# Reading a nanobody interface on a RelE-family toxin

The target is the toxin component of a RelE-family toxin-antitoxin system from Bacteroidota; the sequence shown may be one domain of a longer protein. The binder is a nanobody, numbered sequentially along its chain rather than by an antibody scheme.

Target sequence: MKVKWAHKAKIDYVDTLSYWKDRNGSTLYPQKIDTAVLKLEKEIAANPYFLAKYNNNLNLYRRSLMRGKYYLYYHIDEYNGVITIARFRSARQIPL

Starting binder sequence: EVQLVESGGGLVQAGGSLRLSCVASGINYNILVAAWYRQPPGNERDWVATIMGSQTEYADSVKGRFTVSRDNAKNTLYLQMNSLEPEDTATYYCWDIISRIWGQGTLVTVSS

The chemical problem is a mixed surface. Target helices offer a greasy strip (Tyr13, Val14, Leu17, Pro30) hemmed in by charge: Lys10, Lys21, Asp22, Asp34 and Glu41. Beside it, a strand presents Val3, Lys4 and Trp5. A binder must bury nonpolar side chains in the strip while answering the charges around it. In the starting model, CDR1 covers Thr27 to Asp34, CDR2 spans the strand and Lys10, and CDR3 reaches Val14, Leu17 and Lys21.

All structures and binding effects here are computed predictions; none has been measured. Each round starts from the parent, the leading design at that point.

## 1. p.Gly53Leu with p.Ser54Gly

For the p.Gly53Leu, p.Ser54Gly variant, we'd expect binding to be far weaker than the parent's, so the parent stays. In CDR2, the binder's Gly53 only grazes target Asp34 and Leu38, while the Ser54 side chain hydrogen-bonds to Glu41. The model gives no reliable placement for the new pair. Leucine's bulk may be hard to fit here, but the round cannot separate the two replacements.

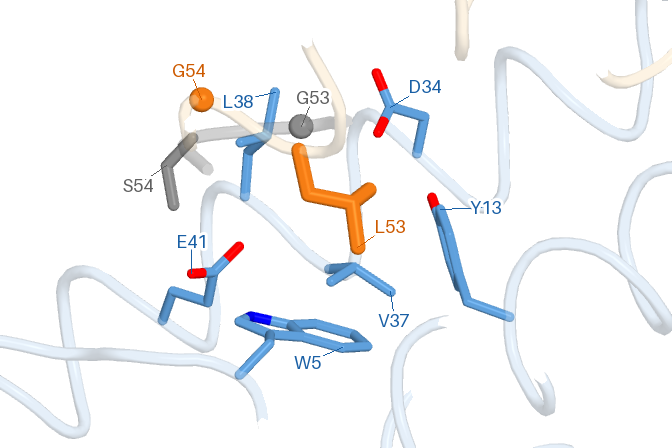
Close-up of p.Gly53Leu and p.Ser54Gly, with the old side chain gray, the new one orange and target residues, including Trp5, Asp34, Leu38 and Glu41, in blue. In every panel, a dashed line is a polar contact in that particular model; the discussion ignores those that don't recur across predictions.

## 2. p.Leu32Phe with p.Ile98Val

Here is the call for p.Leu32Phe with p.Ile98Val: predicted binding is sharply down, and the parent stays. In CDR1, Phe32 keeps Leu32's contacts with Leu17, Pro30, Gln31 and Asp34 and adds Thr27. In CDR3, Val98 keeps Leu17 but loses Val14 and Lys21. Elsewhere, Arg100 loses its salt bridge with Asp22, a loss of charge pairing that may contribute. Neither replacement can be blamed alone.

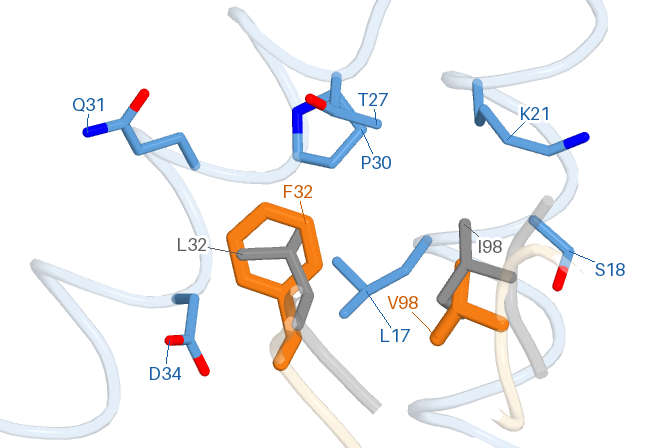
Close-up of p.Leu32Phe and p.Ile98Val near target residues Leu17, Lys21, Thr27, Pro30, Gln31 and Asp34.

## 3. p.Met52Arg with p.Ile98Ser

If we introduce p.Met52Arg and p.Ile98Ser, what we'd expect to see is much looser binding; the parent is unchanged. Met52, in CDR2, lies against Trp5, Lys10 and Tyr13, and Ile98 against Val14, Leu17 and Lys21. No trustworthy pose emerges for the variant. Both replacements put polar groups where nonpolar ones were buried, which plausibly hurts, though their shares are unknown.

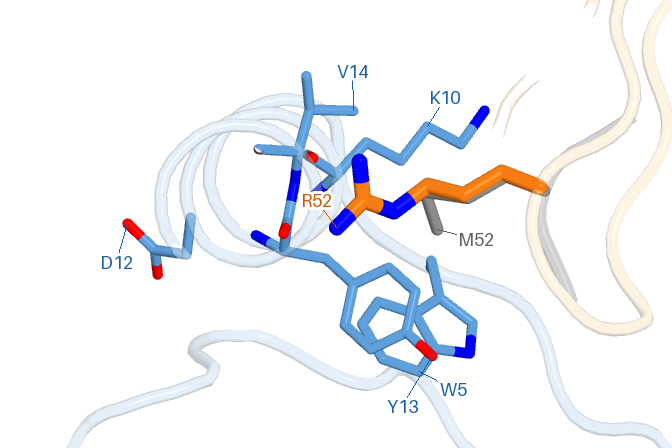
Close-up of p.Met52Arg, laid onto the earlier design's pose, near target residues Trp5, Lys10, Tyr13 and Val14.

## 4. p.Ile98His

In comparison to the parent, the binder carrying p.Ile98His shows a large predicted loss of affinity for the target, and is not carried forward. His98 still meets Leu17 and Lys21 and adds Ser18, but gives up Val14. Met52 picks up Val14 instead. Histidine is more polar than isoleucine, which probably suits this greasy patch poorly.

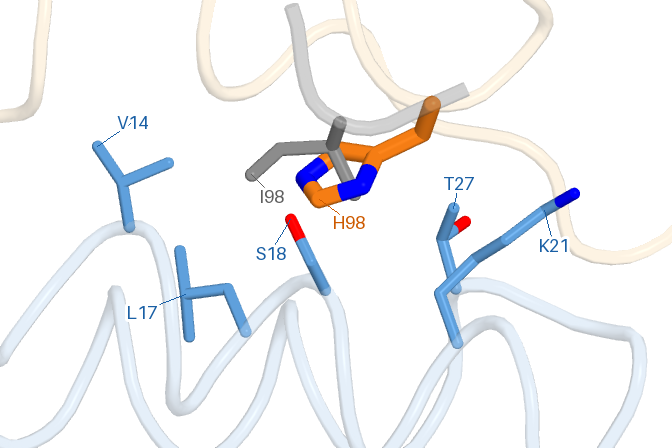
Close-up of p.Ile98His near target residues Val14, Leu17, Ser18 and Lys21.

## 5. p.Ile98Pro

The p.Ile98Pro variant should, by prediction, bind the target far less tightly than the parent, which stays in place. The contacts of Ile98 with Val14, Leu17 and Lys21 have no dependable counterpart in the new model. Proline is nonpolar, so polarity is not the issue; its rigid ring may disturb the shape of CDR3.

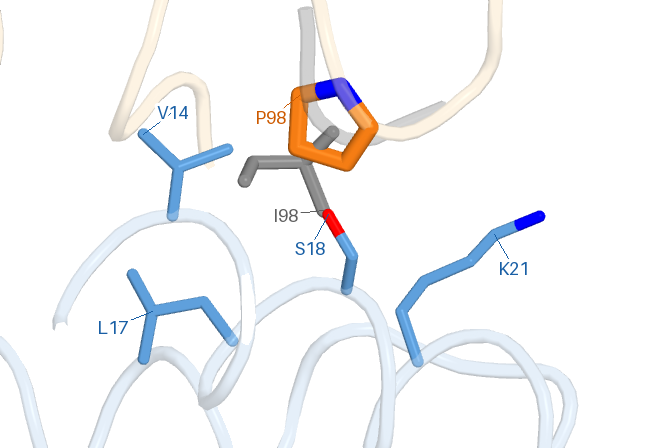
Close-up of p.Ile98Pro, laid onto the earlier design's pose, near target residues Val14, Leu17, Ser18 and Lys21.

## 6. p.Ile98Arg

The p.Ile98Arg variant, set against the parent, is computed to be a much weaker binder of the target, so the parent holds. Ile98's nonpolar contacts give way to a pose too uncertain to read. Arginine brings a positive charge to a site beside the target's own Lys21, a likely source of repulsion.

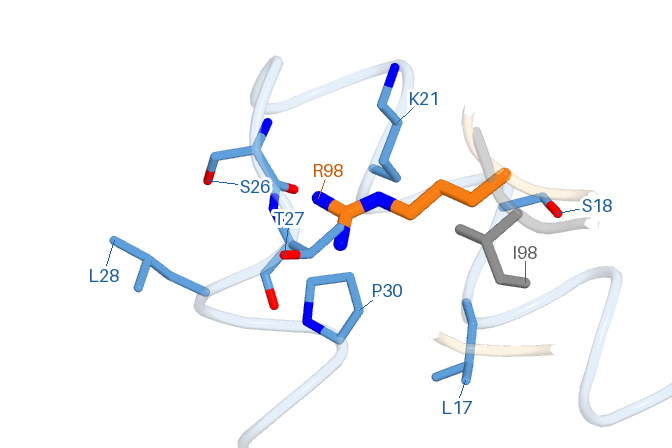
Close-up of p.Ile98Arg, laid onto the earlier design's pose, near target residues Leu17, Ser18, Lys21, Thr27 and Pro30.

## 7. p.Asn30Asp with p.Ile97Leu

For the p.Asn30Asp, p.Ile97Leu variant, we'd expect binding to be about on par with the parent's; the parent is kept. In CDR1, residue 30 holds Thr27 through both backbone and side chain before and after, but Asp30 loses the hydrogen bond and packing to Gln31. In CDR3, residue 97 makes only slight contact with Val14, and Leu97 brushes Ser18 too. The surviving Thr27 bonds may explain the tolerance.

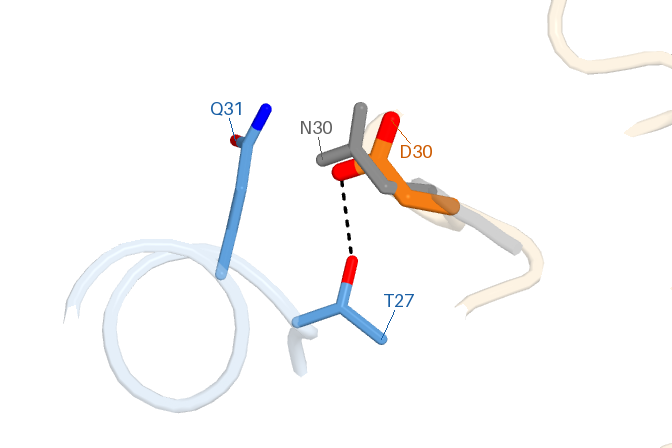
Close-up of p.Asn30Asp near target residues Thr27 and Gln31.

## 8. p.Met52Leu

Here is the call for p.Met52Leu: predicted binding is up, and this variant becomes the parent. Leu52 covers the same Trp5, Lys10 and Tyr13 as Met52, so the nonpolar character of the site is preserved. Val33 now meets Tyr13, and Ile97 settles more fully against Val14. That extra burial may help, but the same two gains appeared in the much weaker variant of round 2, so they are not a full explanation.

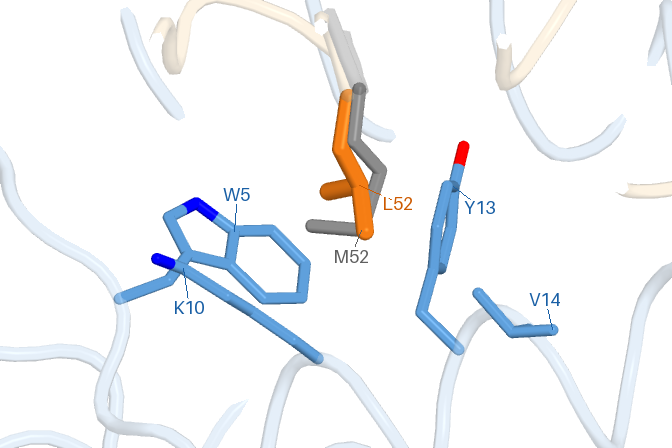
Close-up of p.Met52Leu near target residues Trp5, Lys10, Tyr13 and Val14.

## 9. p.Gln55Asn

If we introduce p.Gln55Asn, what we'd expect to see is steady binding, and the parent stays. In CDR2, the Gln55 side chain hydrogen-bonds to the backbone of Val3 and Trp5 and lies against Lys4 and Trp5. The shorter Asn55 keeps only the Trp5 packing. Evidently the model does not charge much for the lost bonds; the contacts do not say why.

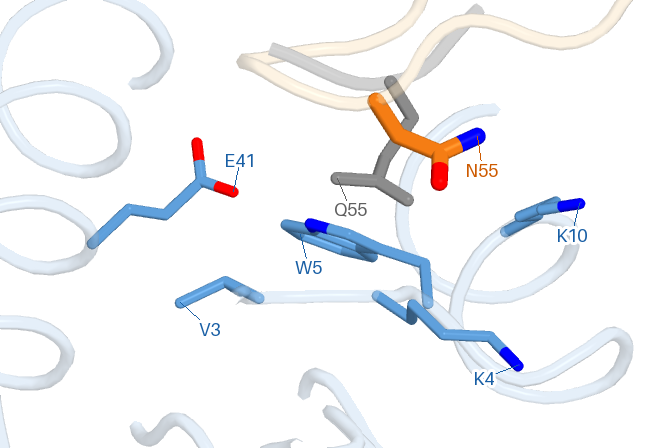
Close-up of p.Gln55Asn near target residues Val3, Lys4, Trp5, Lys10 and Glu41.

## 10. p.Ser54His with p.Gln55Val

In comparison to the parent, the binder carrying p.Ser54His and p.Gln55Val shows a large predicted loss of affinity for the target, and is dropped. His54 trades Ser54's hydrogen bond to Glu41 for packing against Leu38 and Glu41. Val55 keeps Trp5 but cannot hydrogen-bond through its side chain. Round 9 lost those same residue 55 bonds without penalty, so their absence alone is a poor explanation, and the blame stays unassigned.

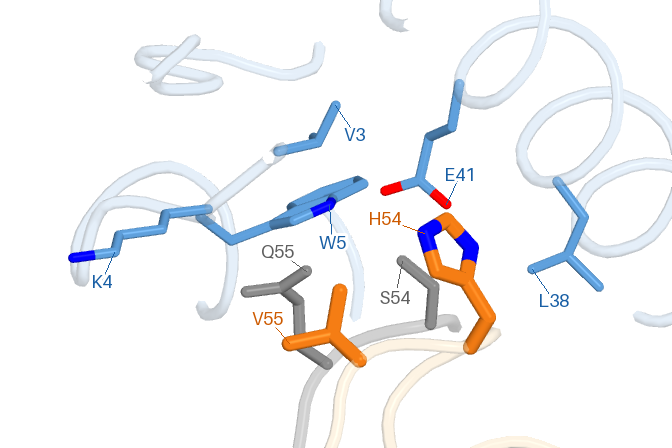
Close-up of p.Ser54His and p.Gln55Val near target residues Val3, Lys4, Trp5, Leu38 and Glu41.

## 11. p.Ile98Ser

The p.Ile98Ser variant should, by prediction, bind the target far less tightly than the parent, which remains. This isolates one half of round 3. Again no credible pose replaces Ile98's contacts with Val14, Leu17 and Lys21. Serine is small and polar, so it probably leaves the greasy patch poorly filled.

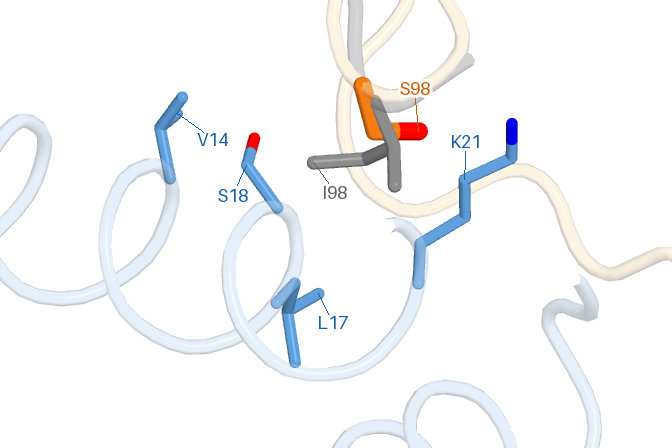
Close-up of p.Ile98Ser, laid onto the earlier design's pose, near target residues Val14, Leu17, Ser18 and Lys21.

## 12. p.Gln55Asn with p.Glu57Asp

The p.Gln55Asn, p.Glu57Asp variant, set against the parent, is computed to be a stronger binder of the target; both replacements carry forward. Asn55 keeps a side-chain hydrogen bond to the backbone of Trp5 and its packing there, while losing Val3 and Lys4. Asp57 retains Glu57's salt bridge with Lys10, since the negative charge is conserved. Asn55 alone was neutral in round 9, so the gain depends on Asp57 or on the pairing.

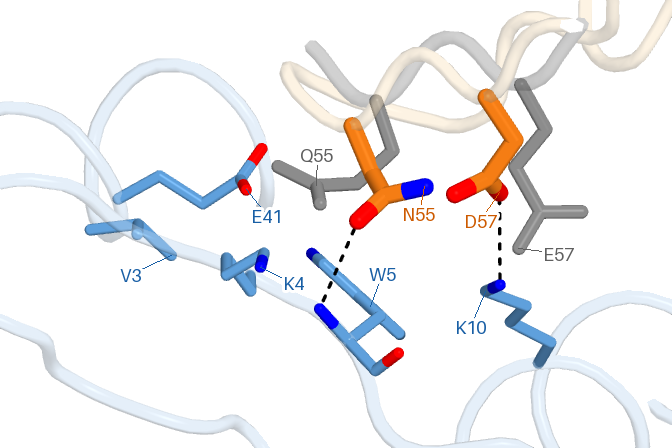
Close-up of p.Gln55Asn and p.Glu57Asp near target residues Val3, Lys4, Trp5, Lys10 and Glu41.

## 13. p.Tyr29Phe

For the p.Tyr29Phe variant, we'd expect binding to be about on par with the parent's, which stays. Tyr29, in CDR1, packs against Thr27; Phe29 touches it only lightly. The missing hydroxyl made no hydrogen bond to the target in the model, so little may be lost with it.

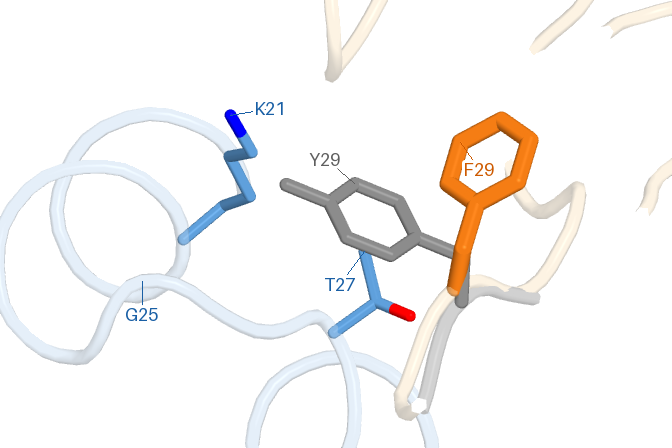
Close-up of p.Tyr29Phe near target residues Lys21, Gly25 and Thr27.

## 14. p.Leu52Ile with p.Ile98Leu

Here is the call for p.Leu52Ile with p.Ile98Leu: predicted binding is down, and the parent stays. Ile52 gives up Trp5 for Val14 while keeping Lys10 and Tyr13. Leu98 holds Leu17, gains Ser18 and a backbone hydrogen bond to Lys21, but loses Val14, as does Ile97. All these side chains are nonpolar, so shape may matter, though the two replacements cannot be untangled.

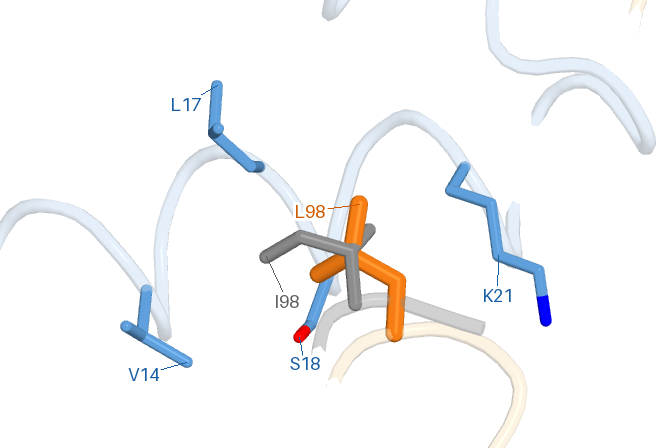
Close-up of p.Ile98Leu near target residues Val14, Leu17, Ser18 and Lys21.

## 15. p.Leu52Met with p.Asp57Glu

If we introduce p.Leu52Met and p.Asp57Glu, what we'd expect to see is looser binding, so the parent is retained. Both positions return to their starting residues. Met52 still covers Trp5, Lys10 and Tyr13, and Glu57 still pairs with Lys10. The visible change is next door: Asn55 loses its hydrogen bond and packing at Trp5, which may account for some of the drop.

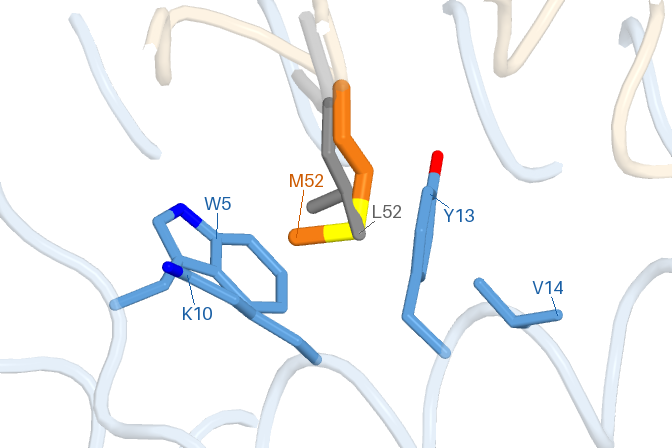
Close-up of p.Leu52Met near target residues Trp5, Lys10, Tyr13 and Val14.

## 16. p.Asp57Asn with p.Ile98Met

In comparison to the parent, the binder carrying p.Asp57Asn and p.Ile98Met shows a large predicted loss of affinity for the target, and goes no further. Neutral Asn57 cannot form the salt bridge and merely skims Lys10, a plausible cost. Met98 keeps Leu17 and Lys21 but swaps Val14 for Pro30. Asn55 also loses its bond to Trp5. The share of each replacement is unresolved.

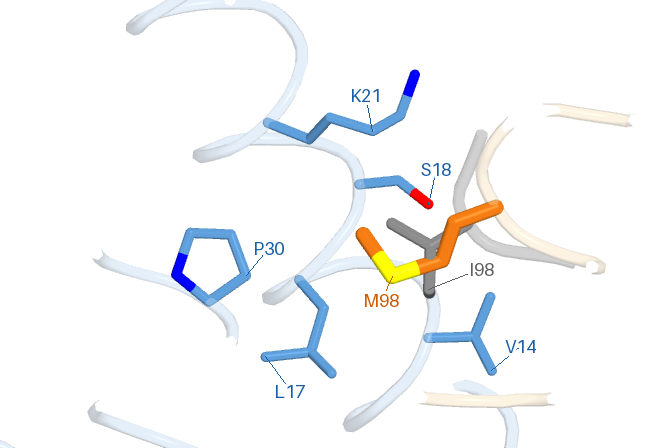
Close-up of p.Ile98Met near target residues Val14, Leu17, Ser18, Lys21 and Pro30.

## 17. p.Tyr29Phe with p.Ser54Gly

The p.Tyr29Phe, p.Ser54Gly variant should, by prediction, bind the target about as well as the parent, which stays. Phe29 again contacts Thr27 only faintly. Ser54 bonds to Glu41 through both backbone and side chain; Gly54 keeps the backbone bond, which may be enough.

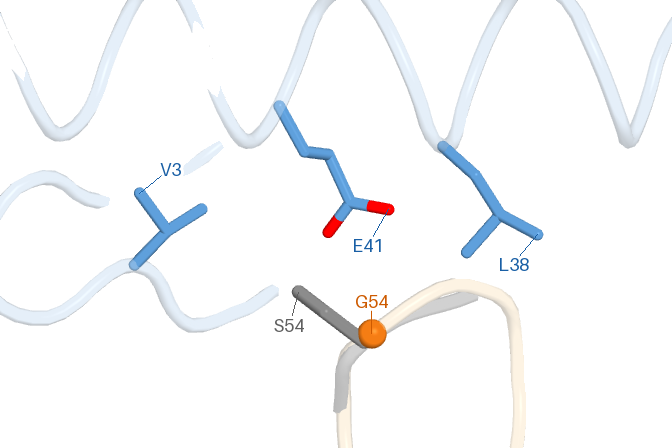
Close-up of p.Ser54Gly near target residues Val3, Leu38 and Glu41.

## 18. p.Gly53Ala with p.Ile98Val

The p.Gly53Ala, p.Ile98Val variant, set against the parent, is computed to be a stronger binder of the target, and both replacements are kept. Gly53 had only marginal contacts with Asp34, Leu38 and Glu41; Ala53 packs against Trp5. Val98 retains Leu17 and Lys21 but releases Val14, which Val33 now meets. The added methyl at residue 53 may help bury Trp5, but neither replacement is isolated.

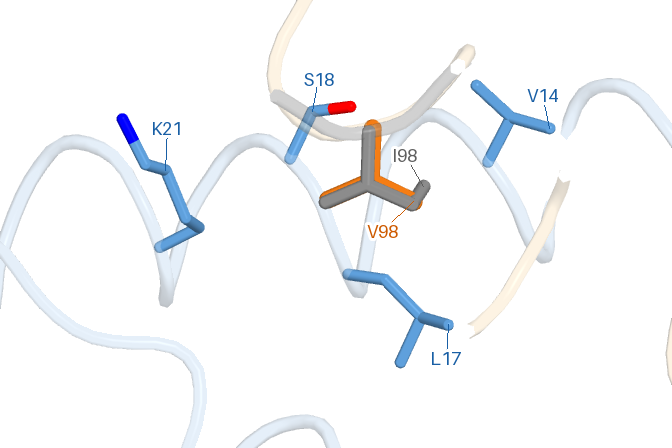
Close-up of p.Ile98Val near target residues Val14, Leu17, Ser18 and Lys21.

## The final design

The round 18 variant is the overall best, predicted to bind far more strongly than the starting design. It carries p.Met52Leu, p.Gly53Ala, p.Gln55Asn, p.Glu57Asp and p.Ile98Val, and its interface is modelled with confidence.

Final binder sequence: EVQLVESGGGLVQAGGSLRLSCVASGINYNILVAAWYRQPPGNERDWVATILASNTDYADSVKGRFTVSRDNAKNTLYLQMNSLEPEDTATYYCWDIVSRIWGQGTLVTVSS

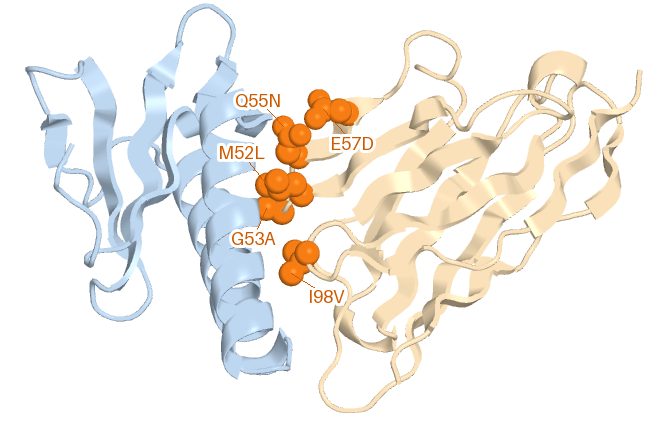
The whole final complex, with the target pale blue, the binder pale orange and the side chains that differ from the start shown as orange spheres.

## What this target wants from a binder

The predictions favor a compact, branched nonpolar side chain at residue 98, facing Leu17 and Lys21. Isoleucine serves well, and valine does in the final setting, though it failed alongside Phe32. Histidine, serine, arginine and proline are each predicted to be severely harmful alone; leucine and methionine appeared only in weaker pairs.

At residue 52, leucine is favored over methionine against Trp5, Lys10 and Tyr13. Isoleucine and arginine were tried only in losing pairs, so their own effects remain open.

Residue 57 appears to want a negative charge for Lys10. Aspartate features in the best designs, and the neutral asparagine fell sharply, though with Met98 beside it. At residue 55, asparagine is a safe partner for Trp5.

Small residues look sensible at 53 and 54. Alanine at 53 came with a gain, whereas Leu53 and His54 each appeared in a failing pair. Residue 29 tolerates tyrosine or phenylalanine, and residue 30 seems to accept aspartate while its Thr27 bonds persist. Leu32 is best left alone until phenylalanine is tested by itself.

The salt bridges from the binder's Arg70 to Asp34 and Arg100 to Asp22 persist in the final model. Neither arginine was varied, so keeping them is prudent rather than proven.